# Shaping a minibinder for an Actinomycetes peptidase domain

The surface this binder covers is made mostly of beta strands, with a patch of exposed hydrophobic side chains and stretches of backbone available for hydrogen bonding. It belongs to a peptidase S24/S26A/S26B/S26C domain-containing protein from an Actinomycetes bacterium. The 83-residue minibinder lays helices over the patch and pairs its C-terminal tail with the target's strands. Nothing here has been made or tested, so all structures and binding effects are predictions.

Target sequence: MTALTTIQIIGPSMEPCLRNNDVWVAKPGKVAHPGQIIVFREPGRPELLSVKRIDRATTDGWWVVADNPVGAIDSEQFGAVPFDAVVARLLFRIRPLFRRS

Starting binder: MKEEDKKRLVELAKELVSLQKDDFDPEEFDDRFFIKIIYAIVMLLNEEEIESNPKLKEIRELVAKVATPEELEKYKKPIKVYN

The predicted pose of the binder on its target:
Amino acid sequence: MTALTTIQIIGPSMEPCLRNNDVWVAKPGKVAHPGQIIVFREPGRPELLSVKRIDRATTDGWWVVADNPVGAIDSEQFGAVPFDAVVARLLFRIRPLFRRS
Amino acid sequence: MKEEDKKRLVELAKELVSLQKDDFDPEEFDDRFFIKIIYAIVMLLNEEEIESNPKLKEIRELVAKVATPEELEKYKKPIKVYN
């Protein structure tokens, strides 16, 4: 049985792919691969959920990067995301369902 | 019948998801996942999107036939994540 979570994106660091207030479907779980966008408990701030793209695996976890690096807080600041800190991976946007270009 | 309506919703959900994501593997998920997607979409769409799209109007009508208010309520508030 596959669980579903919907998440609302807060902030600009994953633009243009994820825009502020967009809603995405995510698959809960700890399975993820480079290139995917994950929801995770940020090292040092475990009470909040953060979202970034996996750049690569390291021995300590996933190295994550912001798609929009201006002012972004990513693994350059907090280091690798432990594999067990992953909560979900993003699948696709549902709000807005369609975006005008 | 509700079962026929649910199967139609699953078909519509798979069509919409294929438009949203090129590398989505629908075989990874069961029909209940697709029903949940459609419920979430209906709860989050604005009226302009629905009025301009006959397929979305059909989806909303089908959801009204098969879903309870309790099933839909949980999709009103997505979880916030920060970037």

Each variant is built on the current lead, the best design so far, which at first is the starting binder. Replacements always refer to binder residues.

1. What do Phe29Lys, Phe33Ala and Ala40Ile do together? Predicted binding is sharply reduced. The binder's loop residue Phe29 rests against target Lys27 and Leu91, while Phe33, in its second helix, covers target Thr2, Leu4, Val25 and Leu91. Lysine and alanine give up nearly all of this. The new Ile40 reaches target Leu4, Thr6, Val25 and Ile94, but may crowd the interface. Lost aromatic packing is a plausible cause, though no replacement is isolated.

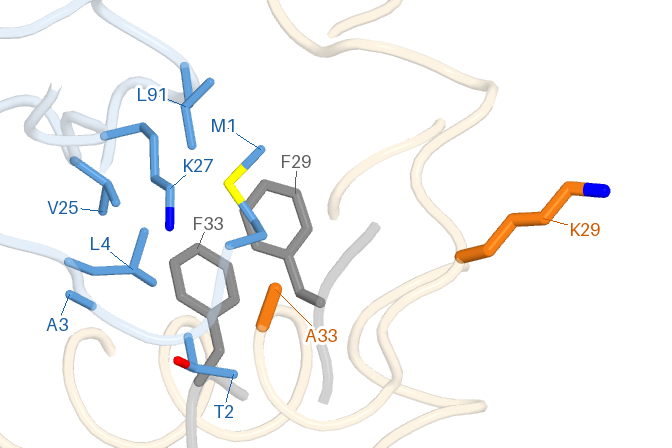
Phe33Ala and Phe29Lys near target Leu4, Val25, Lys27 and Leu91, with old side chains in gray, new ones in orange and target residues in blue. Throughout, dashed lines are the polar contacts of just the one model drawn; the text follows the consensus of the predictions, so the two can differ.

2. How does the binder respond to Phe24Leu, Phe29Leu and Lys36Glu? Predicted binding is essentially unchanged, and the starting design remains the current lead. In the binder's loop, Leu24 leaves target Phe92 and only grazes target Leu91, while Leu29 finds no lasting partner. On the second helix, Glu36 lies against target Leu4 as the lysine does, despite the reversed charge. The loop's aromatic rings appear dispensable, which points suspicion for variant 1 toward positions 33 and 40.

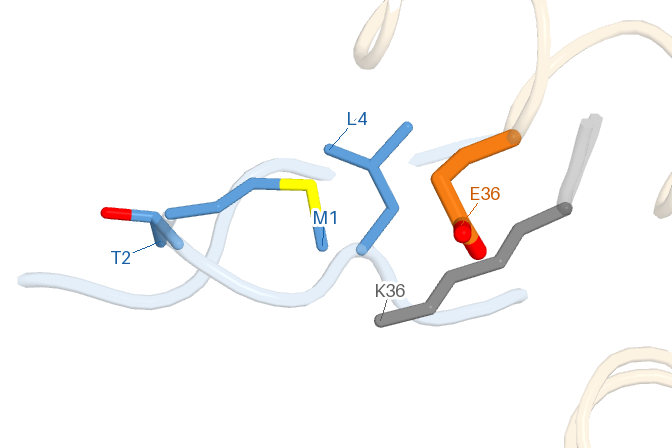
Lys36Glu beside target Met1, Thr2 and Leu4.

3. What follows from Leu44Gln, in the binder's second helix? Predicted binding is improved, and this variant becomes the current lead. The leucine sits against target Val23 and Ile94. Glutamine keeps those contacts, extends to target Arg95 and forms a hydrogen bond with it. Its methylene groups can lie on a nonpolar surface while its amide meets a polar partner, so the likely benefit is reaching the arginine without giving up the existing packing.

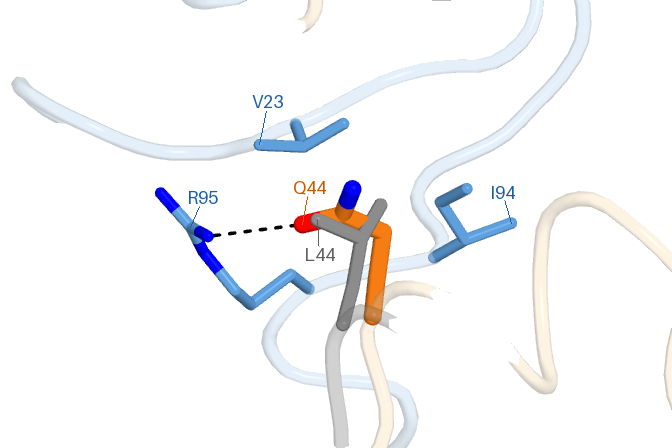
Leu44Gln with target Val23, Ile94 and Arg95.

4. Do Val17Ile, Glu28Asp and Leu56Met make a difference? They leave predicted binding about where it is and are not kept. In the binder's first helix, Ile17 meets target Phe92 just as valine does. The shorter Asp28 loses the loop's salt bridge to target Arg89, while Met56, in the fourth helix, touches target Phe98 as well as Leu97. The loss and gain may cancel, or each may matter little.

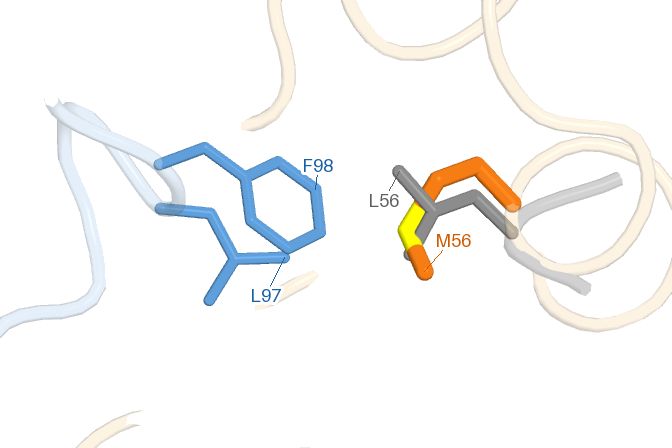
Leu56Met next to target Leu97 and Phe98.

5. What about Phe34Trp, a larger ring in the second helix? It is expected neither to help nor to hurt, so the current lead stays. Neither side chain keeps in steady contact with the target, which probably leaves the extra aromatic surface with nothing to bind. Elsewhere, binder Leu16 picks up target Phe98, without evident benefit.

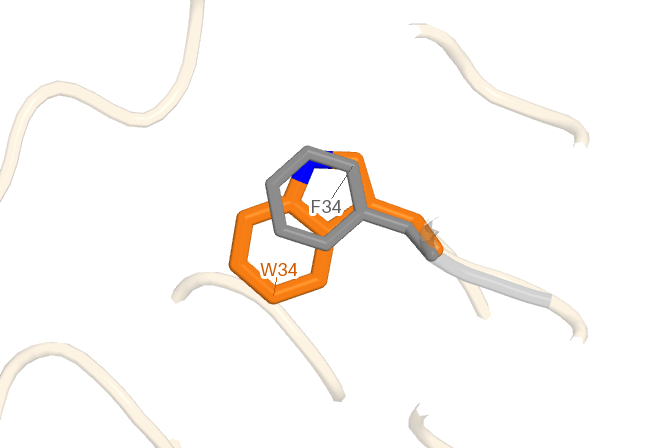
Phe34Trp, with no target residue near enough to be drawn.

6. How does Pro78Ser fare, in the loop leading into the binder's strand? This replacement is expected to hurt and is dropped. Proline nestles against target Thr6, Ile7, Gln8 and Val23. Serine makes a hydrogen bond to target Thr6 but no longer reaches Gln8 or Val23. Proline's ring both supplies nonpolar surface and restricts the backbone, and a new hydrogen bond seems a poor substitute for that combination.

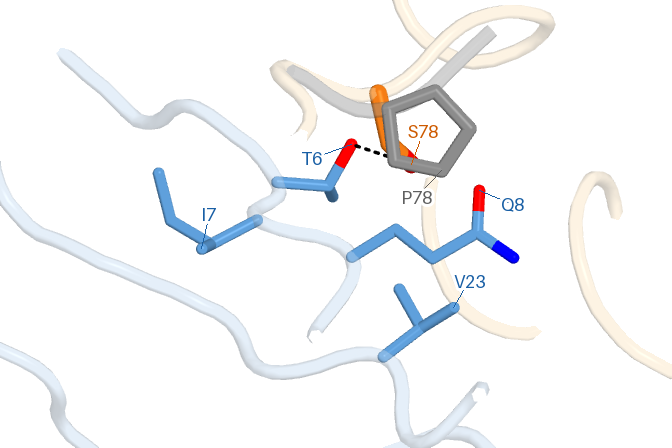
Pro78Ser among target Thr6, Ile7, Gln8 and Val23.

7. Where do Phe24Tyr, Gln44Trp and Ile79Leu take the design? Predicted binding holds level, and none is carried forward. The binder's Tyr24 loses touch with target Leu91, while Leu79 preserves the backbone hydrogen bonds to target Thr6 and Gln8. Binder Trp44 still covers target Val23, Ile94 and Arg95, although glutamine's hydrogen bond is gone. This hints that spanning these residues matters more than that particular bond.

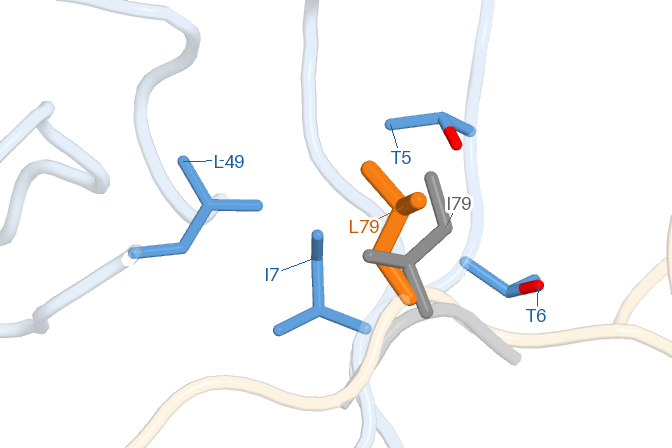
Ile79Leu alongside target Thr5, Thr6, Ile7 and Leu49.

8. What is the effect of Lys21Ala, Ala40Gly and Tyr82Lys? Together they are expected to hurt badly. On the binder's strand, Tyr82 lies against target Ile10 and Leu48 and pairs its backbone with target Leu49 and Val51, whereas lysine only skims this area. Binder Ala21 gives up a hydrogen bond to the backbone of target Leu91, and glycine at position 40 may loosen the second helix. Lost strand pairing is a strong suspect, but all three could contribute.

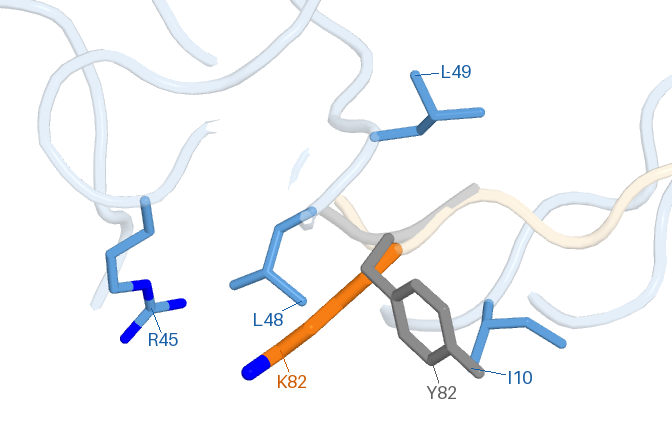
Tyr82Lys near target Ile10, Arg45, Leu48 and Leu49.

9. What happens with Leu16Ile, Gln20Leu and Asp30Leu? Predicted binding is greatly reduced. From the binder's first helix, Gln20 forms hydrogen bonds to the backbone of target Arg93 and Leu97. Leucine cannot, and instead leans on target Phe92 and Leu97. Binder Ile16 loses contact with target Leu97, and in the loop Leu30 lacks even the aspartate's light touch on target Met1 and Thr2. The salt bridge from binder Glu28 to target Arg89 also goes, so the losses are too widespread to assign to one replacement.

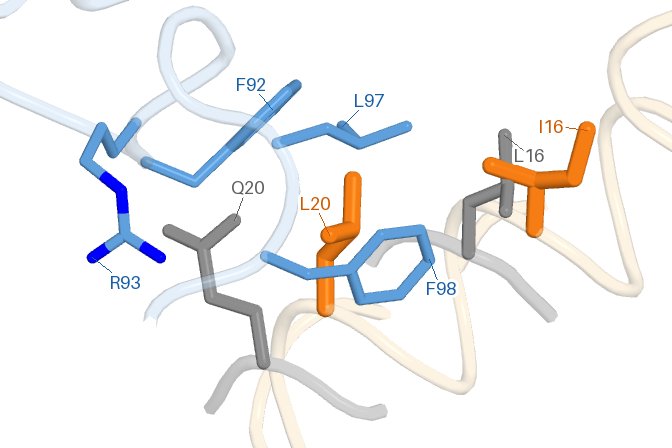
Gln20Leu and Leu16Ile facing target Phe92, Arg93, Leu97 and Phe98.

10. Does Ile79Pro, just before the binder's strand, change anything? On its own it leaves predicted binding about the same, and the current lead stands. Proline has no backbone amide hydrogen to donate, which fits the loss of the hydrogen bond to target Thr6 while the bond to target Gln8 survives. Side-chain contact moves from target Ile7 to Leu4. A stiffer loop may compensate for what is lost.

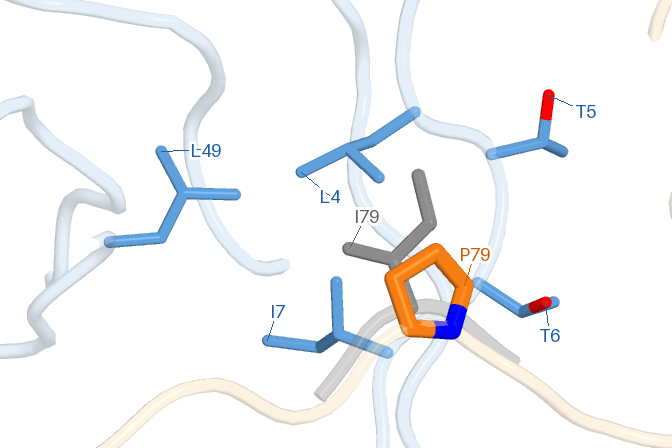
Ile79Pro with target Leu4, Thr6, Ile7 and Leu49.

11. And if Ile79Pro comes with Arg32Glu and Ile37Val? The combination is expected to help, and all three enter the current lead. In the binder's second helix, Glu32 settles against target Met1, where arginine only brushes target Thr2, and Val37 retains the contacts with target Leu4 and Phe92. Binder Pro79 again bonds to the backbone of target Gln8. Since the proline alone is neutral, the gain presumably needs one or both helix replacements, possibly acting together with it.

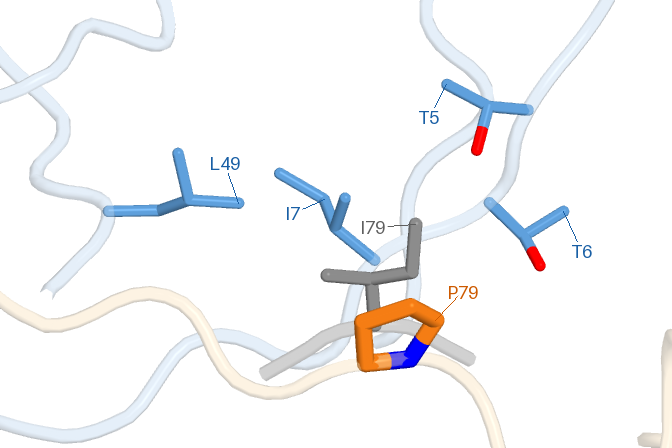
Ile79Pro beside target Thr5, Thr6, Ile7 and Leu49.

12. What does Ile41Pro do in the second helix? It causes a large reduction in predicted binding. The isoleucine bridges target Ile94 and Leu97, while proline reaches only Ile94. Proline also interrupts a helix's own hydrogen bonding, so the damage probably extends beyond the missing contact. Consistent with that, binder Gln20 loses its bond to the backbone of target Arg93.

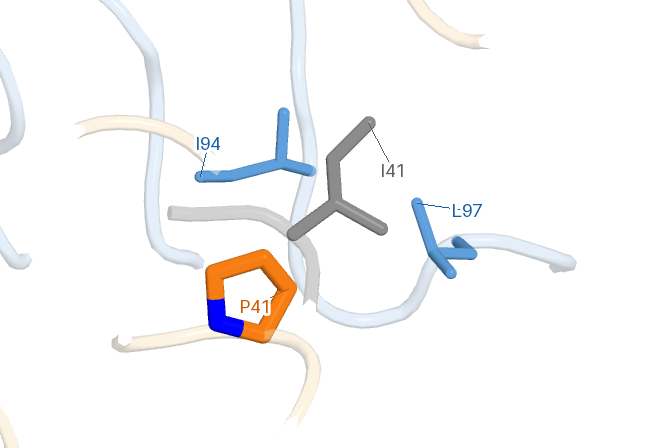
Ile41Pro opposite target Ile94 and Leu97.

13. How do Ala40Leu, Pro78Asn and Pro79Ser work as a set? Predicted binding is strongly reduced. Binder Leu40 gains contact with target Leu4 and Thr6, Asn78 forms a hydrogen bond to target Thr6, and Ser79 restores backbone pairing with that same threonine. However, position 78 lets go of target Ile7, and binder Val37 loses target Leu4. Removing both prolines may leave the loop too flexible, and the bulkier leucine may displace its neighbors.

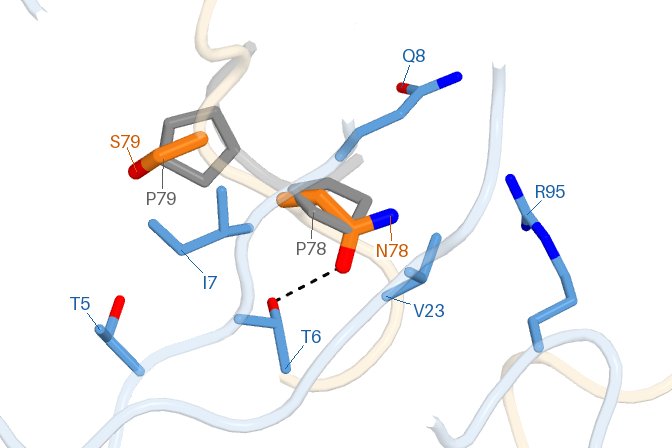
Pro78Asn and Pro79Ser near target Thr6, Ile7, Gln8 and Val23.

14. What comes of Gln44Asp, Pro78Gly and Pro79Glu? These are expected to hurt a great deal. Binder Asp44 forms a salt bridge with target Arg95 but no longer reaches target Val23. In the binder's loop, Gly78 has no side chain to replace proline's packing, although Glu79 pairs with target Thr6 and Gln8 and touches target Leu49. The added polar contacts apparently cannot offset lost packing and a looser backbone.

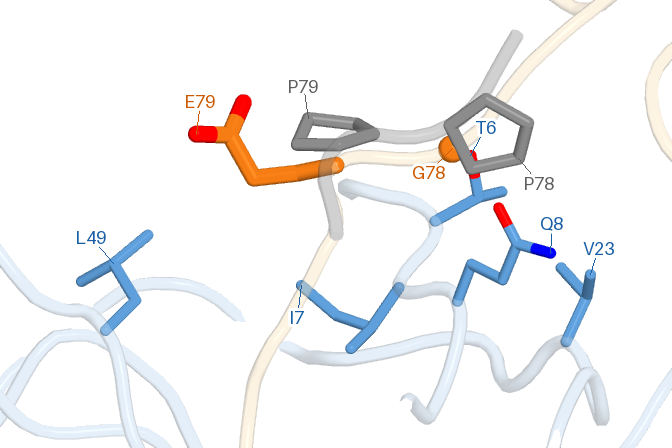
Pro79Glu and Pro78Gly with target Thr6, Ile7, Gln8, Val23 and Leu49.

15. What if Phe33Ile is combined with Pro78Phe and Val81Phe? Predicted binding falls steeply, and the binder shifts on the target. On the binder's strand, Val81 fits among target Ile7, Val39, Leu49, Ser50 and Val51. Phenylalanine keeps only Ile7 and Leu49 of these and loses the backbone bond to target Ile10, suggesting it is too large for the site. Binder Ile33 retains only target Thr2, and Phe78 only target Thr6, so the blame may be shared.

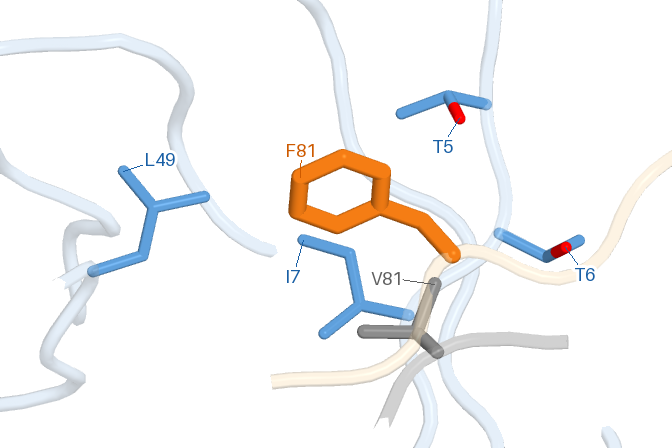
Val81Phe near target Thr6, Ile7 and Leu49, with the old binder laid onto the new pose.

16. How does the design take Gln20Ile, Lys36Ile and Asn53Phe? No real change in binding is predicted, and they are not kept. Binder Ile20 trades glutamine's hydrogen bonds for nonpolar contact spanning target Phe92, Leu97 and Phe98. The loop residue Phe53 also meets target Phe98, while Ile36 leaves target Leu4. The glutamine is therefore replaceable in this setting, perhaps because added packing makes up for it.

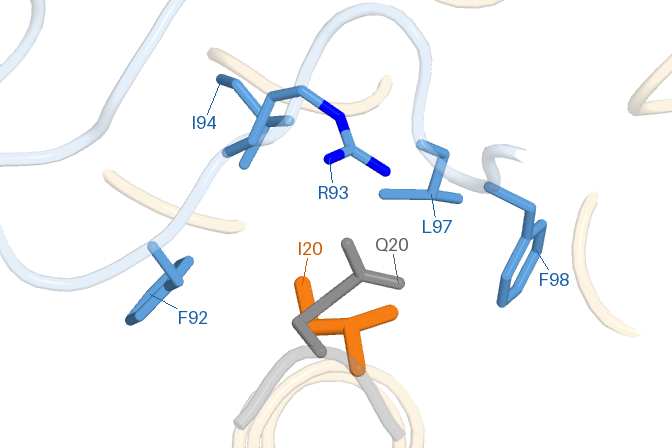
Gln20Ile among target Phe92, Arg93, Ile94, Leu97 and Phe98.

17. Does trimming a strand side chain with Lys80Ala matter? Predicted binding is effectively unchanged, so the current lead keeps its lysine. That side chain lies along target Ile10, whereas alanine makes only glancing contact with target Gln8 and Ile10. Neighboring side chains on a strand point in opposite directions, and this one, facing away from the site that holds binder Val81, seems to contribute little.

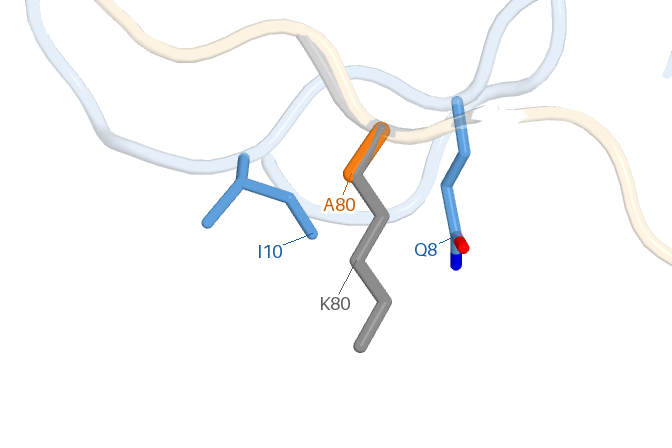
Lys80Ala next to target Gln8 and Ile10.

18. What happens when Leu56Met and Pro78Asp accompany Lys80Ala? Predicted binding is reduced. Binder Met56 adds target Phe98, and Asp78 keeps the proline's partners while adding target Gln8 and a hydrogen bond to target Thr6. These local contacts do not explain the decline, though binder Gln20 does lose its hold on target Phe92 and Leu97. Lys80Ala is neutral alone and Leu56Met appears in a neutral variant, so exchanging the rigid proline for a charged residue is the likeliest cause.

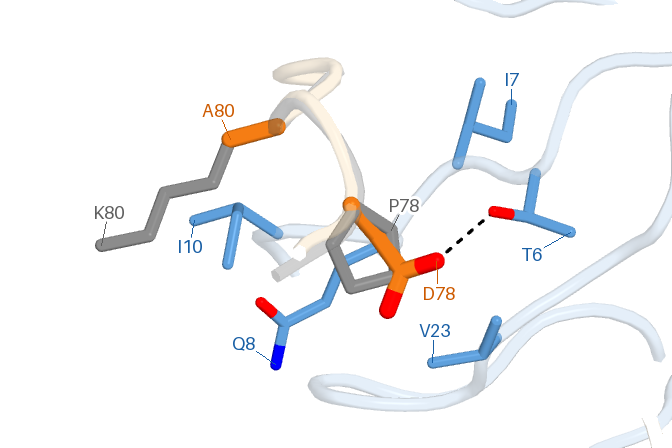
Pro78Asp and Lys80Ala with target Thr6, Ile7, Gln8, Ile10 and Val23.

19. What does Phe29Glu bring to the loop before the second helix? Predicted binding stays much the same, and the replacement is not adopted. The ring's contacts with target Thr2 and Leu91 give way to a salt bridge with target Lys27, while binder Glu28 loses its bridge to target Arg89. As in variant 2, position 29 does not seem to require an aromatic side chain.

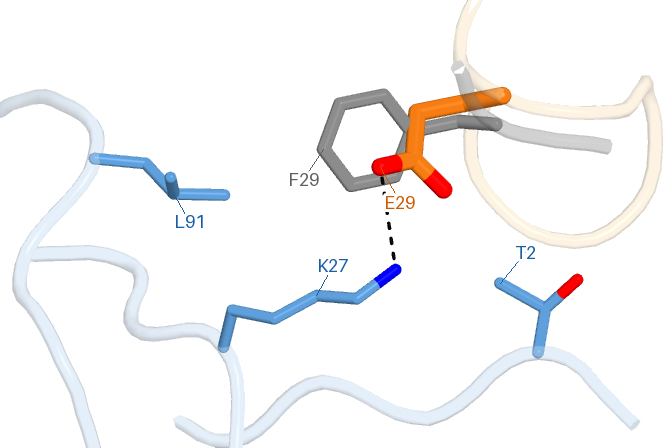
Phe29Glu near target Thr2, Lys27 and Leu91.

The best design overall is variant 11, which carries Arg32Glu, Ile37Val, Leu44Gln and Ile79Pro. Its predicted binding is greatly improved over the start, and its interface is modelled with confidence.

Final binder: MKEEDKKRLVELAKELVSLQKDDFDPEEFDDEFFIKVIYAIVMQLNEEEIESNPKLKEIRELVAKVATPEELEKYKKPPKVYN

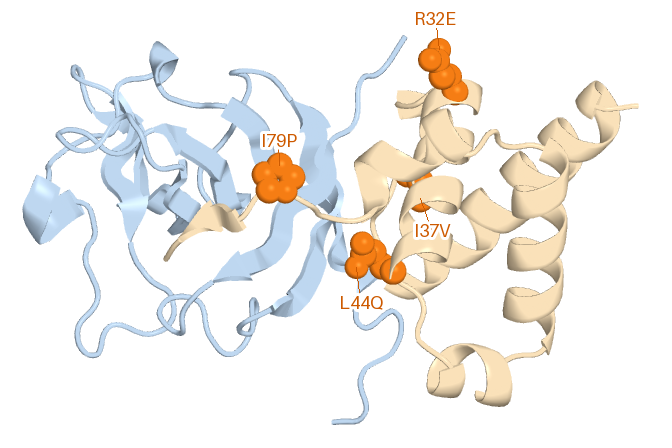
The whole final complex, with the target in pale blue, the binder in pale orange and the side chains that differ from the start as orange spheres.

Against this target, the predictions favor a binder that combines strand pairing with hydrophobic cover. Binder residues 79 to 83 form backbone hydrogen bonds with target Gln8, Ile10, Leu49 and Val51. The favored tail has a compact valine at 81, a tyrosine at 82 and, most clearly, a proline at 78, since every variant that replaces that proline has reduced predicted binding. Binder Asn83 bonds to target Gly11 and Ser13, but is never varied.

On the helices, the predictions favor nonpolar side chains at binder positions 33, 37 and 41, here phenylalanine, valine and isoleucine, covering target Leu4, Leu91, Phe92, Ile94 and Leu97. Position 44 appears to want enough reach to touch both target Val23 and Arg95, as glutamine does. Alanine is the safest choice at 40, although its alternatives appear only alongside other replacements. Binder positions 24, 29, 34, 36 and 80 look more forgiving.

The predictions argue against proline at binder position 41 and, less directly, against extra bulk at 81 or removing the rings at 33 and 82. They also discourage giving up a rigid, well-packed residue such as binder Pro78 for the sake of an added hydrogen bond.